User: The target is menaquinone reductase, iron-sulfur cluster-binding subunit.

Target sequence: MVRWAMAIDLEKCSGCQACVVACAAENNVPLGSPQEATMGRLIRWLQMLPRIEGEYPHVRAEVIPMMCFQCERPPCTYVCPVAATYKNPQGIVAQIYWRCIGCRYCVNACPFTLKWFNWFQPRWPATMAEATNPDVSLRDKGVTEKCTFCHHRLQQAKDRTRAEGRPLRPEDYRPACVEACPQGALVFGDLDDPESPVARLARSPRAFRFLEELGTQPKVYFLAATPEA

Starting nanobody: EVQLVESGGGLVQPGGSLTLSCAASGFTSSYYLGAWYRQAPGKKRELVAGIGSPGQPFYADSVKGRFTISRDNAKNSVYLQMNSLRAEDTAVYYCAALIYDPPFGGYQLYWGQGTLVTVSS

All structures and effects on binding here are computed predictions, plausible guesses rather than measurements.

In the first trial, what comes of editing binder phenylalanine 104 to leucine, numbering sequentially along each chain?

Model: The edit is predicted to diminish binding sharply. In the starting design, our reference, Phe104 in CDR3 rests against target Gly32, Ser33, Pro34, Ala37 and Leu42. With leucine, the nanobody has no reliable placement on the target. Leucine is also nonpolar, but it may be too short to cover this patch.

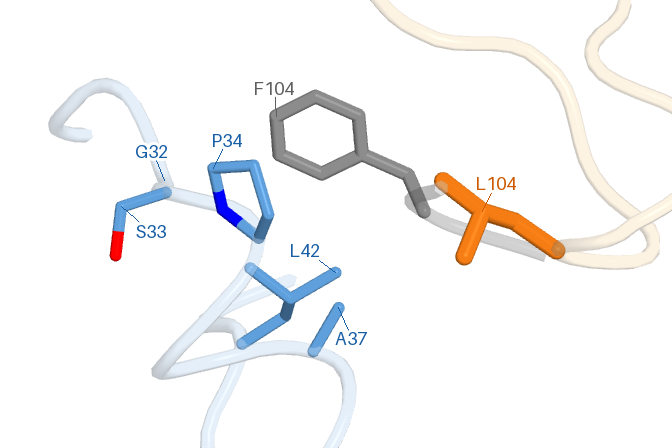
Binder phenylalanine 104 to leucine, overlaid on the earlier design's pose, with the old side chain gray, the new one orange, and target Gly32, Ser33, Pro34, Ala37 and Leu42 blue. Dashes in these pictures mark polar contacts in a single prediction; the text counts only contacts that most of the models share.

User: What about phenylalanine 104 to histidine?

Model: It also underperforms badly in silico, leaving the binding geometry uncertain. Histidine keeps a flat ring, but a smaller and more polar one, which suggests that a ring alone does not satisfy the target's proline, alanine and leucine. Phe104 stays.

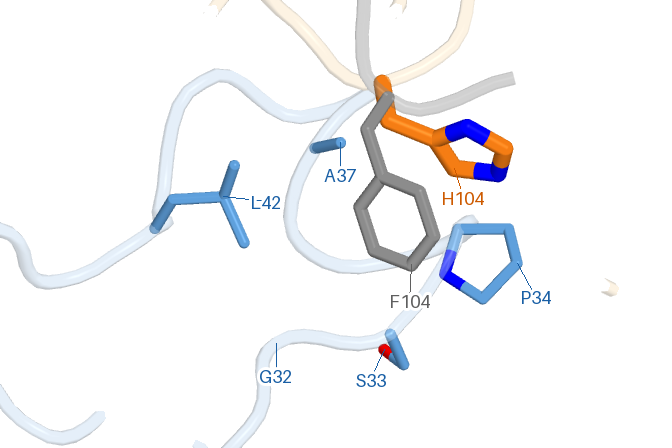
Binder phenylalanine 104 to histidine, beside target Gly32, Ser33, Pro34, Ala37 and Leu42.

User: Elsewhere in CDR3, how does leucine 98 to tyrosine fare?

Model: It is predicted to diminish binding greatly. Binder Leu98 lies against target Gln17, whereas the tyrosine variant yields no dependable complex. A long, rigid phenol may not fit the space that leucine occupies, so the reference stands.

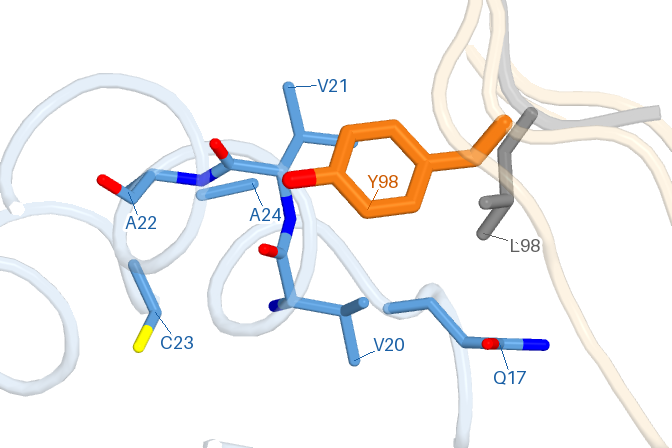
Binder leucine 98 to tyrosine, overlaid on the earlier design's pose, near target Gln17 and Val20 through Ala24.

User: And leucine 98 to glutamine?

Model: This variant underperforms by a wide margin in silico and cannot be placed with confidence either. Glutamine is closer to leucine in size, so bulk alone would not explain both results. The spot beside target Gln17 seems to suit a side chain that is both compact and nonpolar. Leu98 is kept.

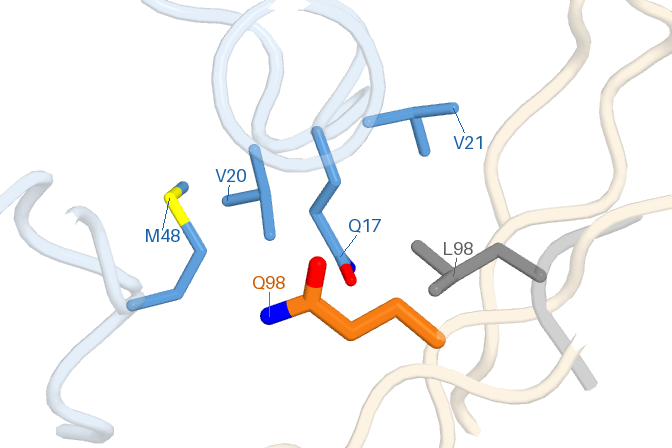
Binder leucine 98 to glutamine, with target Gln17, Val20, Val21 and Met48.

User: The next trial edits proline 103 to arginine, also in CDR3. What happens?

Model: The edit is predicted to boost binding, and this variant becomes the reference. Binder Pro103 touches target Pro34, and so does Arg103, with no new salt bridge or hydrogen bond. Arginine frees the backbone from proline's ring and adds a positive charge, but the contacts do not reveal why it helps.

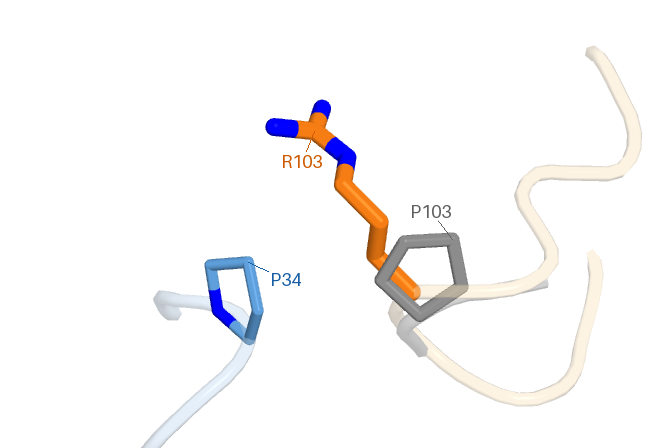
Binder proline 103 to arginine, next to target Pro34.

User: What does proline 54 to asparagine do in CDR2?

Model: It outperforms the reference in silico, so Asn54 is carried forward with Arg103. Neither proline nor asparagine makes a consistent contact with the target at this stage. A change in the loop's flexibility could be responsible, though that is conjecture.

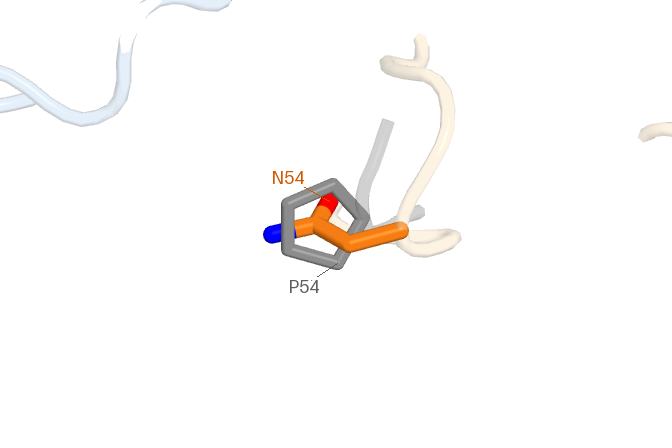
Binder proline 54 to asparagine, with no target residue near enough to be drawn.

User: Staying in CDR2, what about phenylalanine 58 to serine?

Model: Predicted binding is greatly diminished. Binder Phe58 leans on target Ala18 and Pro182, and with serine no convincing arrangement of the two proteins emerges. A small hydroxyl side chain probably cannot replace the broad nonpolar face that spans those residues. The reference keeps Phe58.

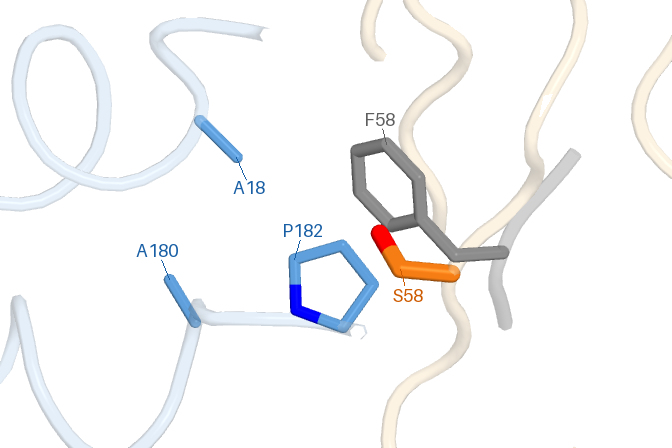
Binder phenylalanine 58 to serine, with target Ala18, Ala180 and Pro182.

User: How does editing binder arginine 103 to glutamate turn out?

Model: It underperforms severely in silico, and Arg103 remains. Arginine sits against target Pro34, while the glutamate variant has no reliable placement. Reversing the charge might matter, but Arg103 has no charged partner among its contacts to support that explanation.

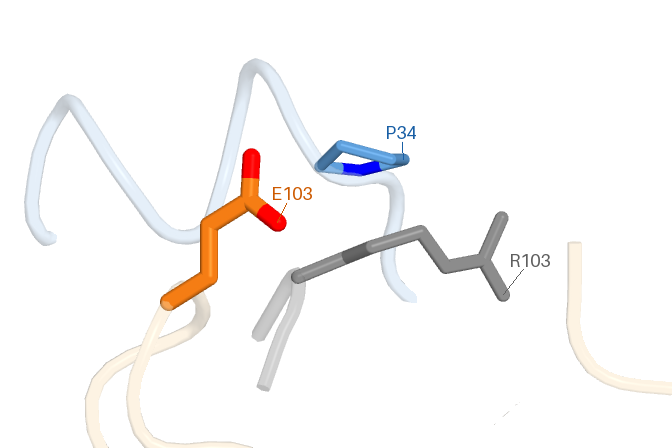
Binder arginine 103 to glutamate, next to target Pro34.

User: With Asn54 and Arg103 now in the binder, what does phenylalanine 104 to leucine do?

Model: Once more it is predicted to diminish binding sharply, and it is not kept. Phe104 still covers the target patch around Pro34, and leucine again leaves the complex uncertain. The adopted edits apparently do not relieve the dependence on this ring.

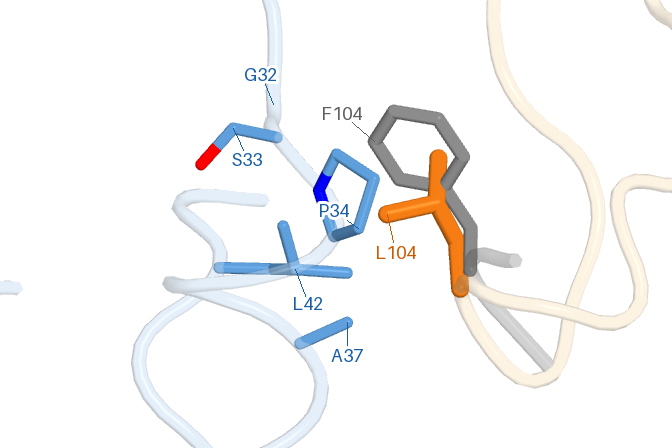
Binder phenylalanine 104 to leucine, among target Gly32, Ser33, Pro34, Ala37 and Leu42.

User: And phenylalanine 104 to methionine?

Model: It underperforms in silico, though less drastically than leucine or histidine. Binder Met104 still meets target Gly32, Ser33, Pro34 and Leu42, but loses Ala37. Being long, flexible and nonpolar, methionine may imitate phenylalanine's reach without matching its breadth. Phe104 stays in the reference.

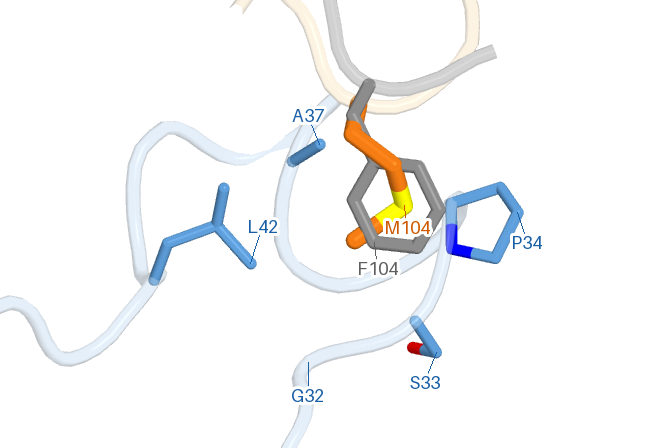
Binder phenylalanine 104 to methionine, with target Gly32, Ser33, Pro34, Ala37 and Leu42.

User: What is the result of binder arginine 103 to glutamine?

Model: The edit is predicted to diminish binding substantially, so Arg103 is retained. Gln103 touches target Pro34 just as arginine does, which leaves the loss unexplained by the contacts.

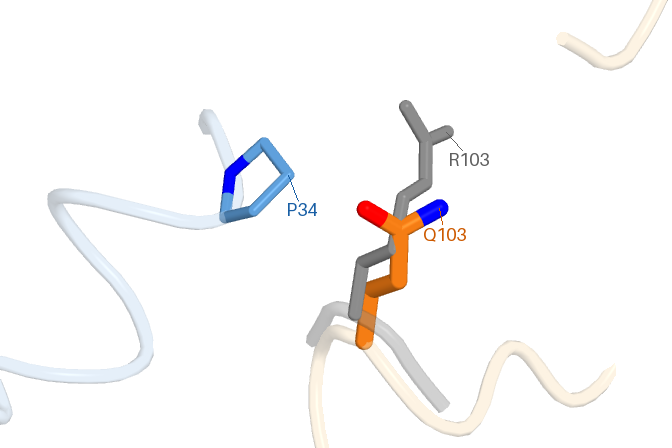
Binder arginine 103 to glutamine, beside target Pro34.

User: Over in CDR1, how does leucine 33 to threonine fare?

Model: It outperforms the reference by a wide margin in silico and takes its place. Binder Leu33 only grazes target Cys16, Gln17, Ala18 and Val21. Thr33 hydrogen-bonds to the backbone of Cys16 and nestles against Val21. Threonine offers both a hydroxyl and a methyl group, which plausibly suits a spot where accessible backbone adjoins a nonpolar side chain.

The surroundings shift too. Binder Lys44 gains a salt bridge with target Asp135, binder Arg45 meets target Ala131, and binder Asn54 now hydrogen-bonds to the backbone of target Ser14. Meanwhile, binder Tyr32 gives up its hydrogen bond to the backbone of target Gly15 and its contacts with Cys16 and Gln17. The benefit may therefore come partly from a resettling of the interface.

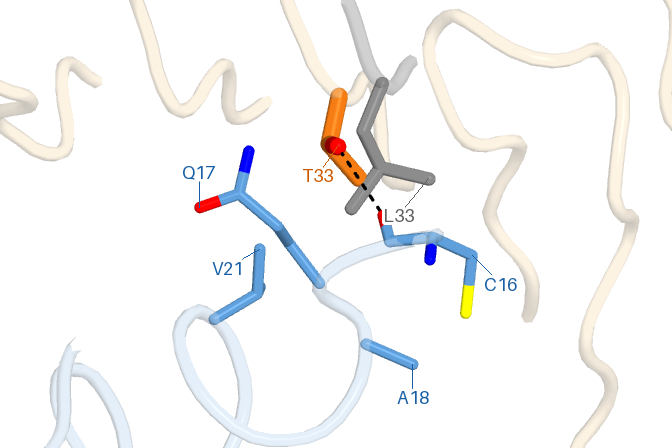
Binder leucine 33 to threonine, with target Cys16, Gln17, Ala18 and Val21.

User: What about leucine 109 to isoleucine in CDR3?

Model: This is predicted to diminish binding greatly, and Leu109 stays. Leucine lies across target Val21, Ala24 and Ala25 on a helix, whereas isoleucine contacts Val20 instead. The two are equally large, so branching next to the backbone probably spoils the fit.

Elsewhere, binder Gln56 parts from target Cys16, and binder Gln108 from target Leu31. Binder Asn54 bonds to target Ser14, but no longer through that residue's backbone. New contacts of binder Phe58 with target Ala180 and binder Arg103 with target Pro34 do not appear to compensate.

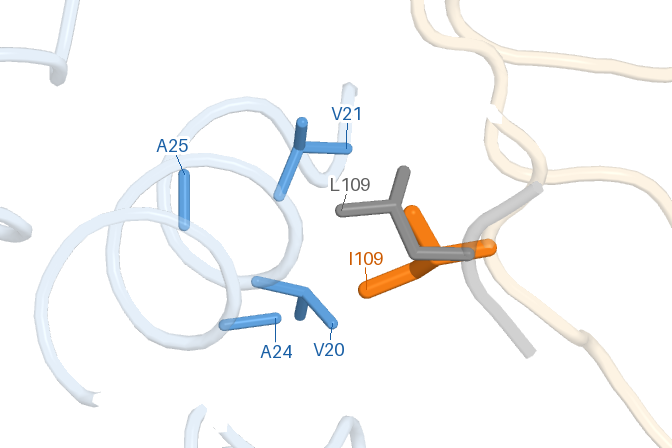
Binder leucine 109 to isoleucine, with target Val20, Val21, Ala24 and Ala25.

User: Next door in the binder, what does glutamine 108 to methionine do?

Model: It underperforms heavily in silico and is set aside. Gln108 rests on target Leu31 and Gly32 and hydrogen-bonds to the Gly32 backbone. With methionine, the complex is too uncertain to describe. Methionine is similar in length but lacks the amide, suggesting that the hydrogen bond matters.

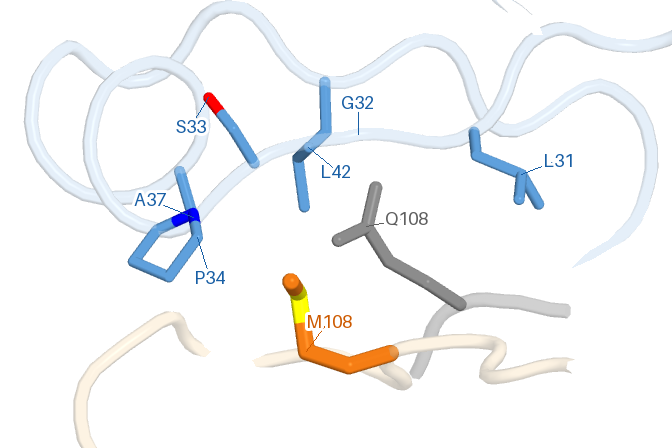
Binder glutamine 108 to methionine, near target Leu31 through Pro34, Ala37 and Leu42.

User: How about asparagine 54 to phenylalanine in CDR2?

Model: Predicted binding diminishes steeply, so Asn54 is kept. In the reference it hydrogen-bonds to the backbone of target Ser14 and touches Cys16, while Phe54 merely brushes Ser14. The ring cannot supply that bond and may displace its neighbours.

Binder Thr33 picks up target Gln17, and binder Gln56 gains a hydrogen bond to target Ser14 while leaving Pro182. Binder Gln108 loses both its contact with target Leu31 and its bond to the Gly32 backbone, which may add to the cost.

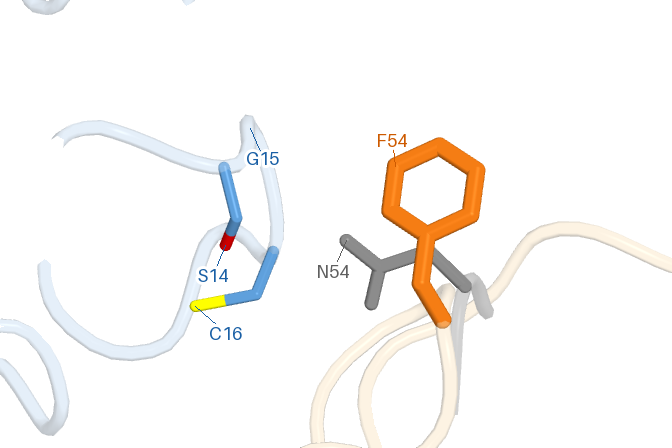
Binder asparagine 54 to phenylalanine, with target Ser14, Gly15 and Cys16.

User: What happens with binder arginine 103 to isoleucine?

Model: Predicted binding is essentially unchanged, and the reference keeps Arg103. In this background, either side chain only skims target Ala37. A hydrogen bond from the backbone of binder Gly112 to target Thr127 disappears without evident cost. Since isoleucine is uncharged, a positive charge at 103 does not seem essential, at least with Thr33 present.

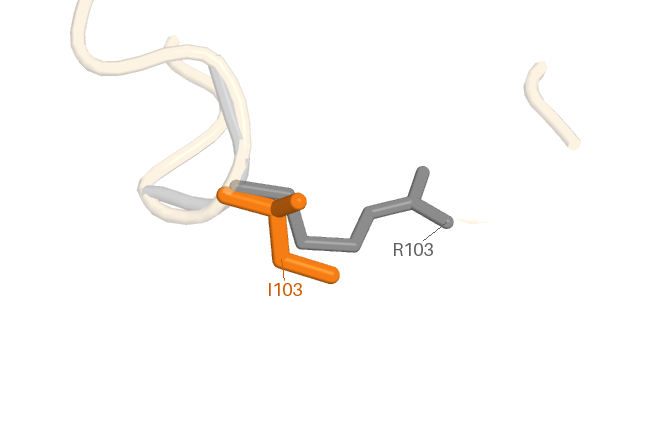
Binder arginine 103 to isoleucine, with no target residue close enough to be drawn.

User: And binder leucine 109 to glutamine?

Model: The variant underperforms greatly in silico, leaving the reference as it is. Leu109 covers target Val21, Ala24 and Ala25, and with glutamine the nanobody finds no dependable position. Those nonpolar side chains offer an amide no partner. Together with the isoleucine result, this suggests that the site selects for both shape and hydrophobicity.

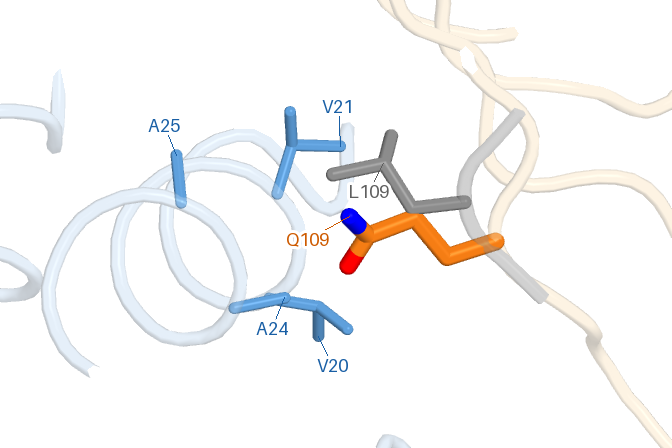
Binder leucine 109 to glutamine, beside target Val20, Val21, Ala24 and Ala25.

User: Which design is best overall?

Model: It is the one combining leucine 33 to threonine, proline 54 to asparagine and proline 103 to arginine. It far outperforms the starting nanobody in silico, and its interface is predicted with confidence.

Its sequence is: EVQLVESGGGLVQPGGSLTLSCAASGFTSSYYTGAWYRQAPGKKRELVAGIGSNGQPFYADSVKGRFTISRDNAKNSVYLQMNSLRAEDTAVYYCAALIYDPRFGGYQLYWGQGTLVTVSS

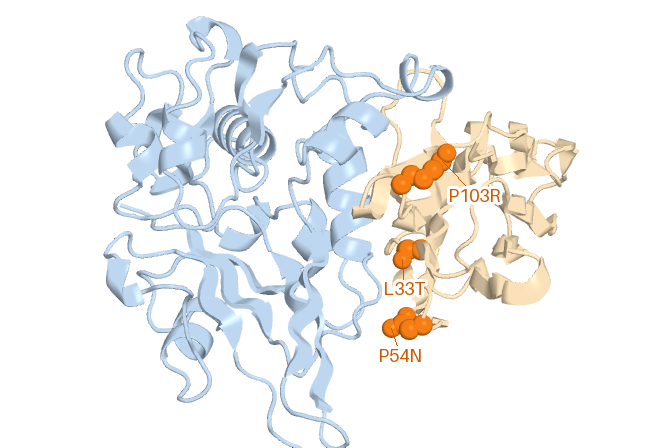
The whole final complex, with the target pale blue, the binder pale orange and the side chains that differ from the start as orange spheres.

User: So what does this target want from a binder?

Model: The predictions favor well-fitted nonpolar side chains at the core of the interface. Binder Phe104 covers target Ser33, Pro34 and Ala37, and binder Phe58 spans target Ala18 and Pro182. Along the target helix, binder Leu98 meets Gln17, Val20 and Val21, while binder Leu109 meets Val21, Ala24 and Ala25.

Around these, they favor neutral polar side chains that hydrogen-bond to the target's backbone: binder Thr33 to Cys16, Asn54 to Ser14, and Gln108 to Gly32. The framework also takes part, with Lys44 pairing with target Asp135 and Trp111 lying against target Ala25 and Met128, although no trial tests those positions.

In the binder, the predictions argue against smaller or more polar replacements for the phenylalanines, tyrosine or glutamine at 98, isoleucine or glutamine at 109, and nonpolar substitutes for the amides at 54 and 108. At 103 they favor arginine, with isoleucine comparable in the final background, and disfavor glutamate and glutamine for reasons the contacts leave open.